A tyrosine sits on a strand of the TSP type-1 domain from human thrombospondin type-1 domain-containing protein 7A, offering a broad aromatic face amid loops that carry both greasy and acidic side chains. That domain was the target for the nanobody described here.

Target sequence: KYNAQPVGNWSDCILPEGKVEVLLGMKVQGDIKECGQGYRYQAMACYDQNGRLVETSRCNSHGYIEEACIIPCP

Starting nanobody: QVQLVETGGGLVQPGGSLRLSCTASGFTVGDYYMNWVRQAPGKGLEWLSLIPARSNRRSYADSVKGRFTISRDNAKNTLYLQMNSLQPDDTAVYFCARGESSDGIGRAFWLEHWGQGTQVTVSS

Co-folded model of the target and the binder:
Amino acid sequence: KYNAQPVGNWSDCILPEGKVEVLLGMKVQGDIKECGQGYRYQAMACYDQNGRLVETSRCNSHGYIEEACIIPCP
Amino acid sequence: QVQLVETGGGLVQPGGSLRLSCTASGFTVGDYYMNWVRQAPGKGLEWLSLIPARSNRRSYADSVKGRFTISRDNAKNTLYLQMNSLQPDDTAVYFCARGESSDGIGRAFWLEHWGQGTQVTVSS
């Protein structure tokens, strides 16, 4: 059995850097934004039943949690 | 093979400075959100800082804000953590960690790959 736990506290508001999409095997990047809708994040680590750090995939979780936030535009 | 190797740890007096390095292989650090995390003796992991793949909007935990600086050198494929004004409470094993990268978006904190760590001890 595996247990996911937070790794520290919440980050600052992080804006998306533009999507990197795979289209026909090629990467396509979007624009970098300076303000607007973003997310704060709290990383998660995965532990086994003995409290040892294991791969995050073993917890069947994303390895983080997120909360919406906004950086005001001028 | 994704590999991260932390170096630069050591013994330092309170108020001192130290710069940690994290050399990556198997991927390009400039394509990923990169993170520093530490684990003090007998405690859980504590996230410290991240640097985004493309922007310069870095983020820091309140416990280290103003004292620690994250940076990277893409030519050397290396992540750095400059630590100033070190205190005994900063004693820990320090790890660098790569964020999730399957699409390079929004998953800065899916810390899937970790280094082995480097010990920092702040003591008189």

All structures and binding outcomes below were computed, and none was measured. Residues are numbered sequentially along each chain, without an antibody numbering scheme.

At the start, the binder's CDR1 and CDR2 loops met target Ile14 and Glu17, and CDR2 also reached Asp12. CDR3 lay against target Tyr41, Ala43 and Thr56, while the framework covered target Val7 and Leu53. Each variant was built on the running best, initially this starting design, and compared with it.

With phenylalanine in place of Val29 in CDR1, the binder ranked about the same. Neither side chain kept steady contact with the target. Elsewhere, binder Arg54 gained a hydrogen bond to target Gln29, while framework residues Val37 and Trp47 came off target Val7. The replacement was not kept.

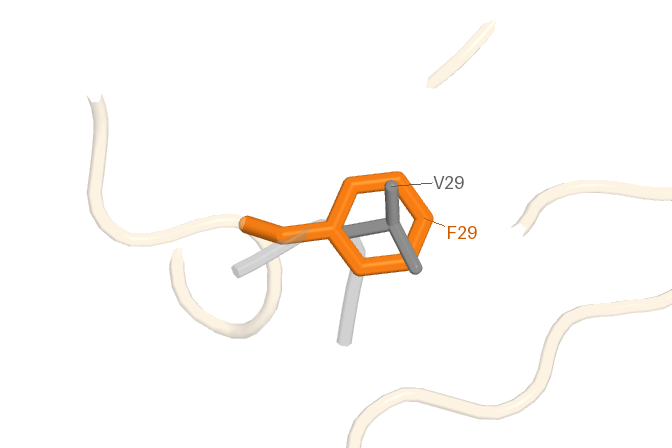
Phenylalanine in place of binder Val29, with the old side chain gray and the new one orange; target residues, blue in close-ups, are too distant to appear here. Each close-up shows one of several predicted models, with close polar atoms joined by dashes; only those that persist from model to model count as bonds in the text.

Serine in place of Arg57 in CDR2 left predicted affinity essentially unchanged. The long arginine had rested against target Ile71, whereas the short serine only grazed target Ile14. The Ile71 contact therefore seemed dispensable, but the starting design remained the running best.

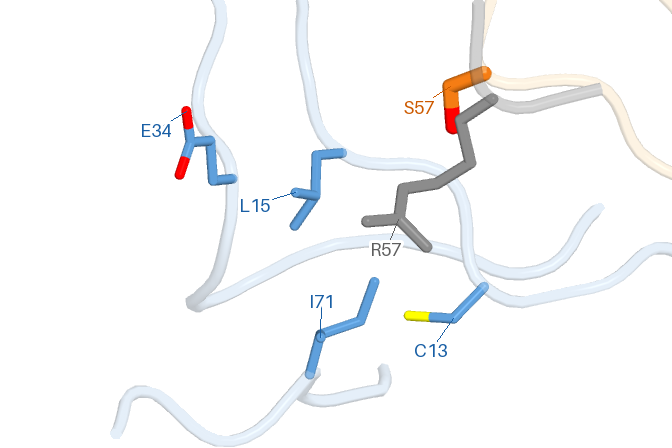
Serine in place of binder Arg57, with target Cys13, Leu15, Glu34 and Ile71.

Proline in place of Ile105 in CDR3 made a poorer predicted binder. Isoleucine had leaned on target Gly18, and proline merely brushed target Pro16, Tyr39 and Tyr41. Binder Phe109 also lost its packing against target Tyr41 and Ala43. Proline restricts the backbone, so it may have denied the loop a useful shape.

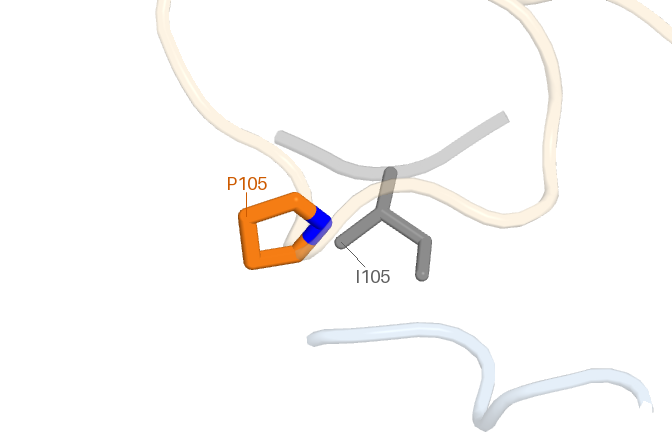
Proline in place of binder Ile105, with the old binder laid onto the new pose and no target residue near enough to draw.

A variant with glutamate in place of Pro52 in CDR2 and phenylalanine in place of Trp110 in CDR3 probably ranked lower. Proline had scarcely met target Glu17, and glutamate brought a like charge close to it. Phenylalanine kept the tryptophan's contact with target Thr56 and added others, including Met44 and Gly63. Charge repulsion was a plausible cost, though the effects of the two replacements could not be separated.

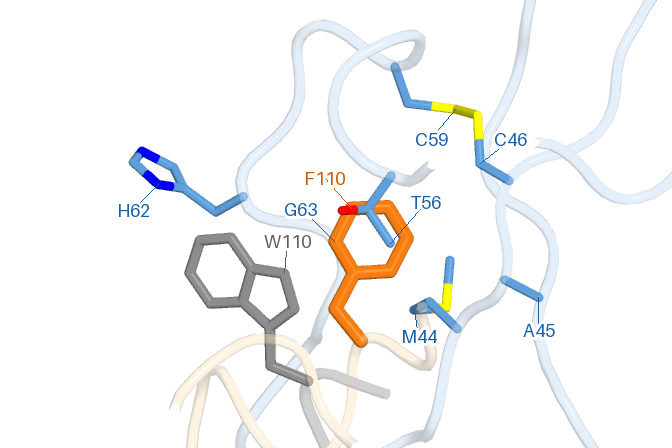
Phenylalanine in place of binder Trp110, with target residues including Met44, Thr56 and Gly63.

With asparagine in place of Tyr33 in CDR1, computed binding probably went down. The tyrosine had lain against target Ile14 and Glu17, but the smaller amide only skimmed target Glu21. The pose shifted, and binder Arg54 formed a salt bridge with that same Glu21, which apparently did not make up for the lost ring.

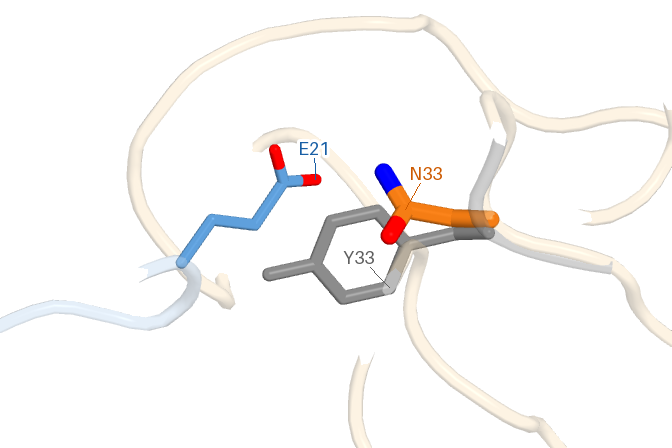
Asparagine in place of binder Tyr33, near target Glu21, with the old binder laid onto the new pose.

Phenylalanine in place of Gly106 in CDR3 made little difference to predicted affinity. A hydrogen bond from the glycine backbone to target Tyr41 gave way to ring packing against target Gly63 and Tyr64. This may have been a roughly even trade, and glycine stayed.

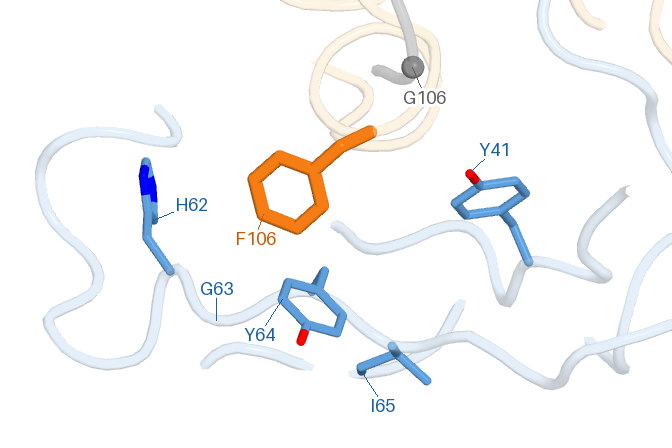
Phenylalanine in place of binder Gly106, near target Tyr41, Gly63 and Tyr64, with the old binder laid onto the new pose.

Phenylalanine in place of Arg54 in CDR2, together with serine in place of Arg107 in CDR3, ranked level with the running best. Arg54 had hydrogen bonded to the backbone of target Glu17 and Gly30, while the ring settled against target Val20, Lys27 and Gln29. Either residue at binder position 107 only brushed target Tyr64. Neither arginine looked essential, but the pair was not carried forward.

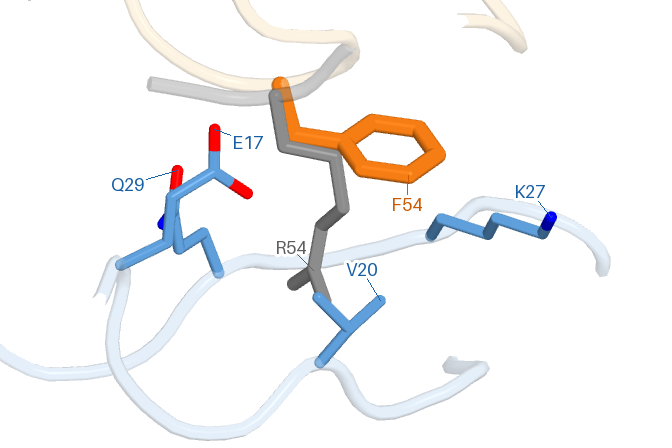
Phenylalanine in place of binder Arg54, near target Glu17, Val20, Lys27 and Gln29, with the old binder laid onto the new pose.

With arginine in place of Ser59 in CDR2, predicted affinity fell. Serine had hydrogen bonded to both the side chain and the backbone of target Asp12. Arginine might seem a natural partner for an aspartate, yet it simply lay against target Asp12 and Ile14 without a salt bridge, and the pose moved. The spot appeared to suit a short hydrogen bonding group better than a long charged one.

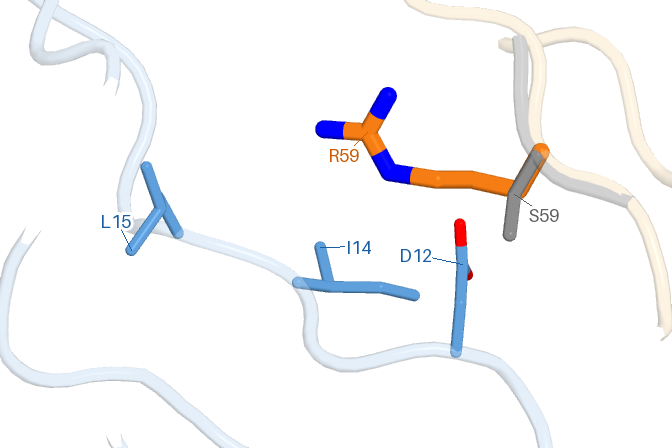
Arginine in place of binder Ser59, near target Asp12, Ile14 and Leu15, with the old binder laid onto the new pose.

Phenylalanine in place of Pro52 in CDR2 and aspartate in place of Glu100 in CDR3 made a better predicted binder, which became the running best. Where proline had hardly reached target Glu17, the ring packed against both Glu17 and Ile14, a natural partner for a hydrophobic group. Aspartate hydrogen bonded to target Thr56 and Ser61, whereas glutamate had no steady partner. The pose shifted too, and either replacement or both could have supplied the gain.

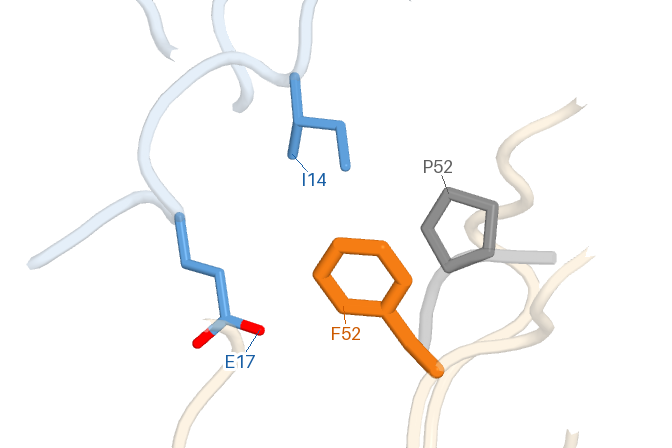
Phenylalanine in place of binder Pro52, with target Ile14 and Glu17.

Serine in place of Gly30 in CDR1 ranked lower. Neither residue held a steady target contact, although binder Arg107 lost a hydrogen bond to the backbone of target Ser61. Glycine may have allowed a useful loop shape, but the contacts gave no direct explanation.

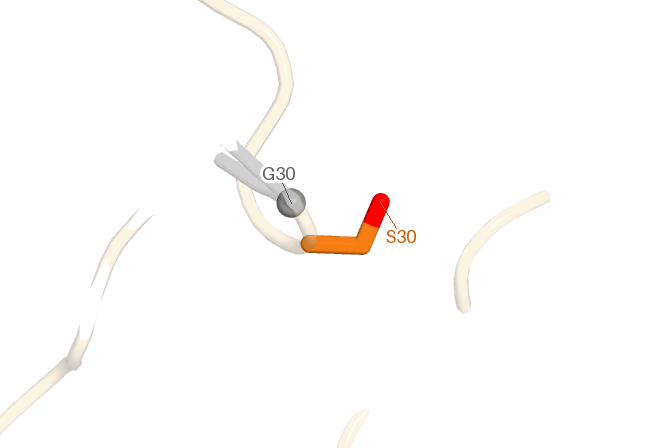
Serine in place of binder Gly30, with no target residue near enough to draw.

With proline in place of Ile105 and aspartate in place of Glu112, both in CDR3, computed binding went down. Proline still met target Ile14 and Tyr41, as isoleucine did in this pose, and aspartate hydrogen bonded to target Thr56, which glutamate had only grazed. Binder Phe109, however, lost contact with target Gln42. The earlier proline result made that replacement the likelier cause, without clearing the aspartate.

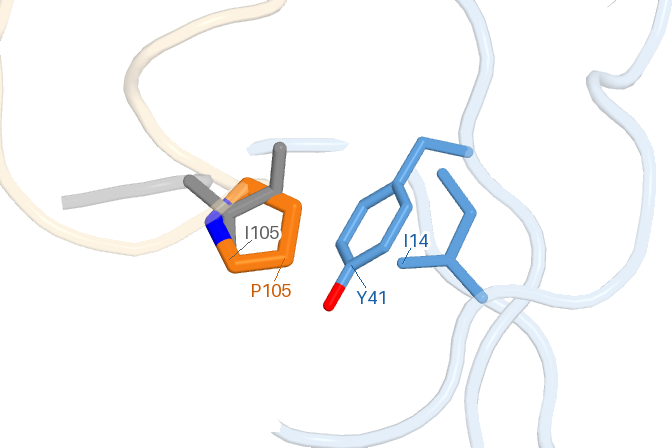
Proline in place of binder Ile105, with target Ile14 and Tyr41.

Leucine in place of Phe109 in CDR3 produced a far poorer predicted binder. The ring had spanned target Ser11, Ile14, Tyr41, Gln42 and Ala43. Leucine kept Tyr41, Ala43 and a backbone hydrogen bond with target Met44, but lost the rest. Hydrophobicity alone was apparently insufficient, and a broad, flat ring seemed necessary to bridge the target's loop and strand.

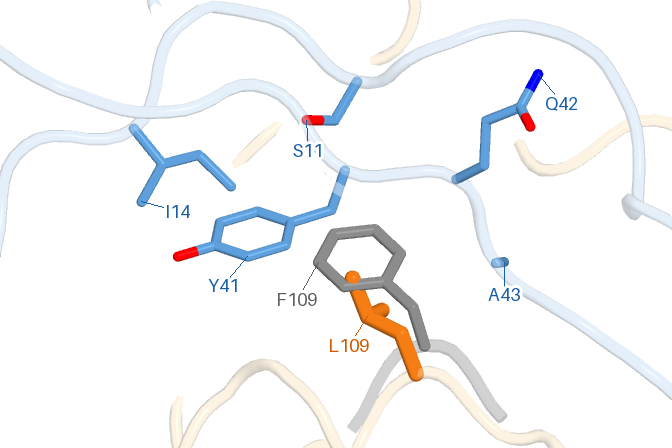
Leucine in place of binder Phe109, with target Ser11, Ile14, Tyr41, Gln42 and Ala43.

Phenylalanine in place of Val29, now tried alongside binder Phe52 and Asp100, ranked higher and became the running best. This CDR1 position still made no steady target contact. Elsewhere, binder Asp100 gained packing against target Thr56, and binder Leu111 against target Val7. The effect was presumably indirect, and it showed that a replacement can be neutral in one background and useful in another.

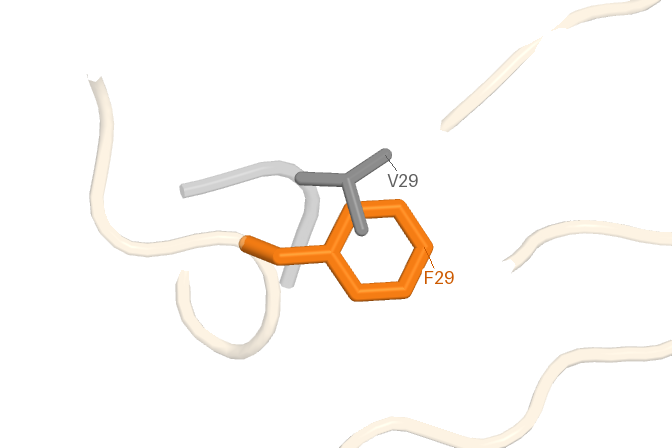
Phenylalanine in place of binder Val29, with no target residue near enough to draw.

For methionine in place of Arg57 in CDR2 plus valine in place of Trp110 in CDR3, predicted affinity was lower. Methionine preserved the arginine's packing against target Ile32. Tryptophan had touched target Ala4, Met44, Thr56 and Ser61 and hydrogen bonded to the Gly63 backbone, while valine sat against target Gly63 and Tyr64. The contacts changed more at binder position 110, but that did not establish which replacement was responsible.

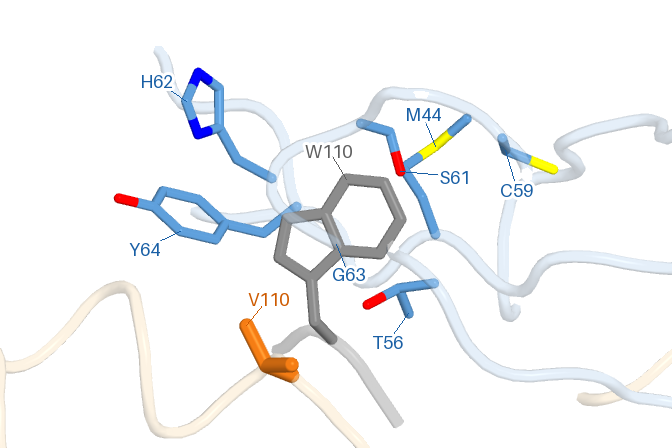
Valine in place of binder Trp110, with target residues including Met44, Thr56, Gly63 and Tyr64.

With alanine in place of Trp110, predicted affinity rose, giving a new running best. The tryptophan's wide reach shrank to a contact with target Gly63, and binder Asp100 lost its hydrogen bond to target Thr56. In exchange, binder Phe109 reached target Tyr64, and binder Glu112 bonded to the backbone of target Thr56. Removing bulk may have let the neighbouring CDR3 residues settle more comfortably.

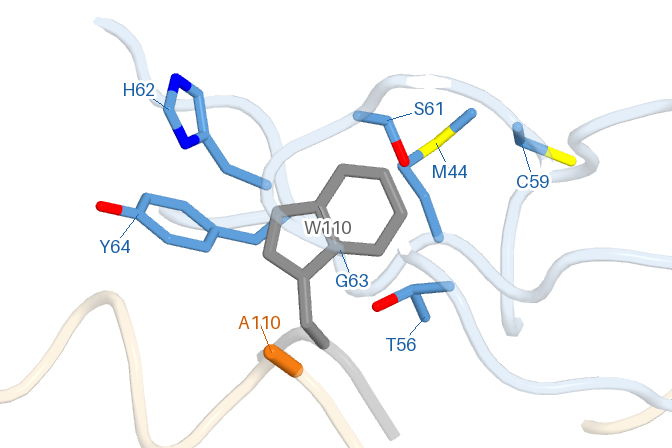
Alanine in place of binder Trp110, with target residues including Met44, Thr56, Gly63 and Tyr64.

Isoleucine in place of Gly106 sent computed binding down. It pressed against target Tyr41 and Tyr64, which glycine had only skimmed, but binder Phe109 lost Tyr64 and binder Ala110 lost target Gly63. The branched side chain may have gained its contacts at the expense of its CDR3 neighbours.

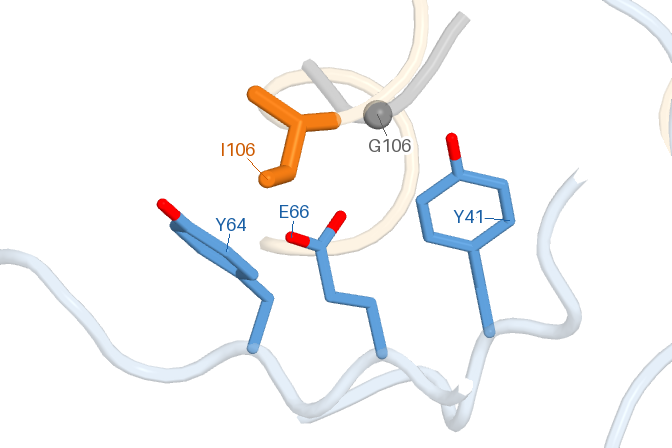
Isoleucine in place of binder Gly106, with target Tyr41, Tyr64 and Glu66.

With tyrosine in place of Arg107, predicted affinity held steady. The new ring rested on target Tyr64, which arginine had hardly touched, while binder Phe109 let go of it. One CDR3 contact seemed to substitute for another, and the replacement was not kept.

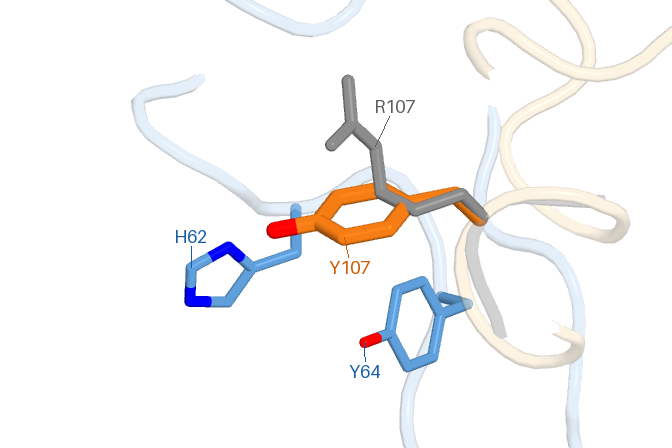
Tyrosine in place of binder Arg107, with target His62 and Tyr64.

Methionine in place of Arg54, combined with serine in place of Ala110, ranked lower. Arginine had by now only a glancing contact with target Gln29, while methionine lay along target Lys27, Val28 and Gln29. Serine stayed against target Gly63 and added a hydrogen bond to the His62 backbone. However, binder Phe52 came off target Glu17, and binder Ser59 lost its bond to target Asp12. Those losses may have outweighed the gains, though neither replacement was tested alone.

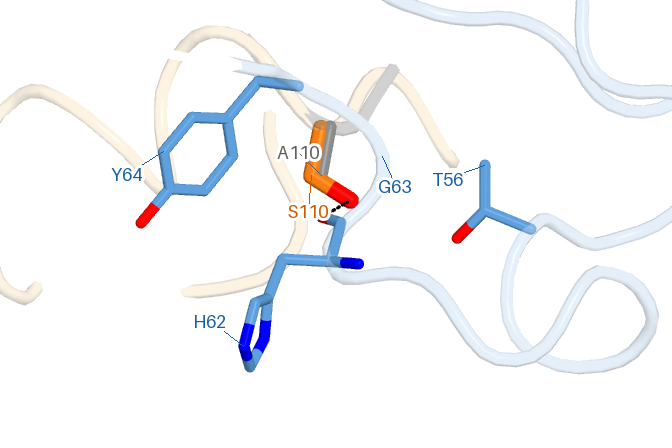
Serine in place of binder Ala110, with target Thr56, His62, Gly63 and Tyr64.

Histidine in place of Ala110 gave a poorer predicted binder. It retained the contact with target Gly63 and hydrogen bonded to target Thr56 and the His62 backbone. Meanwhile, binder Glu112 lost its bond to the backbone of target Thr56, and binder Lys65 lost its salt bridge with target Asp12. A larger side chain here seemed to unsettle contacts elsewhere, so alanine stayed.

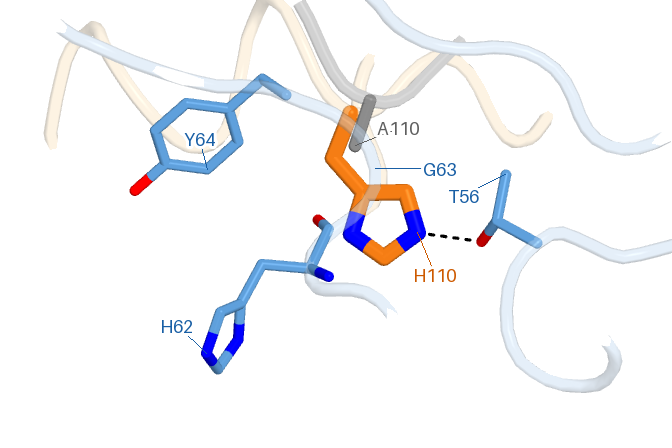
Histidine in place of binder Ala110, with target Thr56, His62, Gly63 and Tyr64.

The best design overall carried phenylalanine in place of both Val29 and Pro52, aspartate in place of Glu100, and alanine in place of Trp110. It ranked far higher than the start, and its interface was predicted with moderate confidence.

Final nanobody: QVQLVETGGGLVQPGGSLRLSCTASGFTFGDYYMNWVRQAPGKGLEWLSLIFARSNRRSYADSVKGRFTISRDNAKNTLYLQMNSLQPDDTAVYFCARGDSSDGIGRAFALEHWGQGTQVTVSS

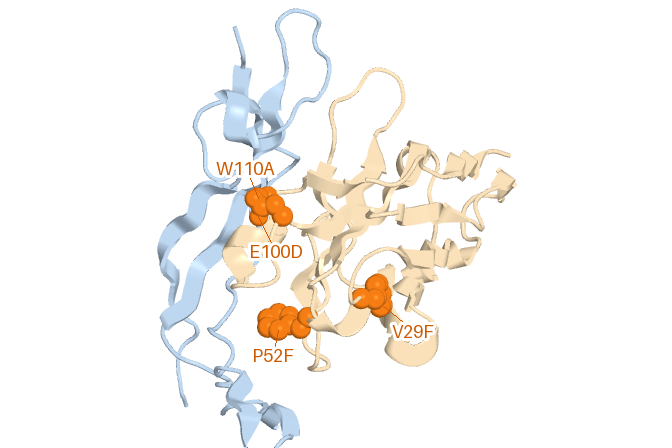
The whole final complex, with the target pale blue, the binder pale orange and the side chains that differ from the start as orange spheres.

Above all, the predictions favored hydrophobic cover for target Ile14 and Tyr41. Binder Phe109 bridged them and needed its aromatic ring, with Ile105 alongside and Phe52 against target Ile14 and Glu17. The favored polar contacts were binder Ser59 and Lys65 with target Asp12, binder Tyr33 with target Glu17, and binder Glu112 with target Thr56. Framework Trp47 and Trp114 covered target Val7 and Leu53, respectively. Binder Phe52 and Asp100 were supported only as a pair, and Phe29 helped once they were present.

The predictions also favored small side chains at certain binder positions: alanine at 110, serine at 59 and glycine at 106, where added bulk brought no benefit. They argued against proline at binder position 105, leucine at 109 and serine at 30, and more tentatively against losing the ring at 33 or placing a negative charge beside target Glu17. Near target Gly63 and Tyr64, they favored leaving CDR3 room to settle over filling the space with extra contacts.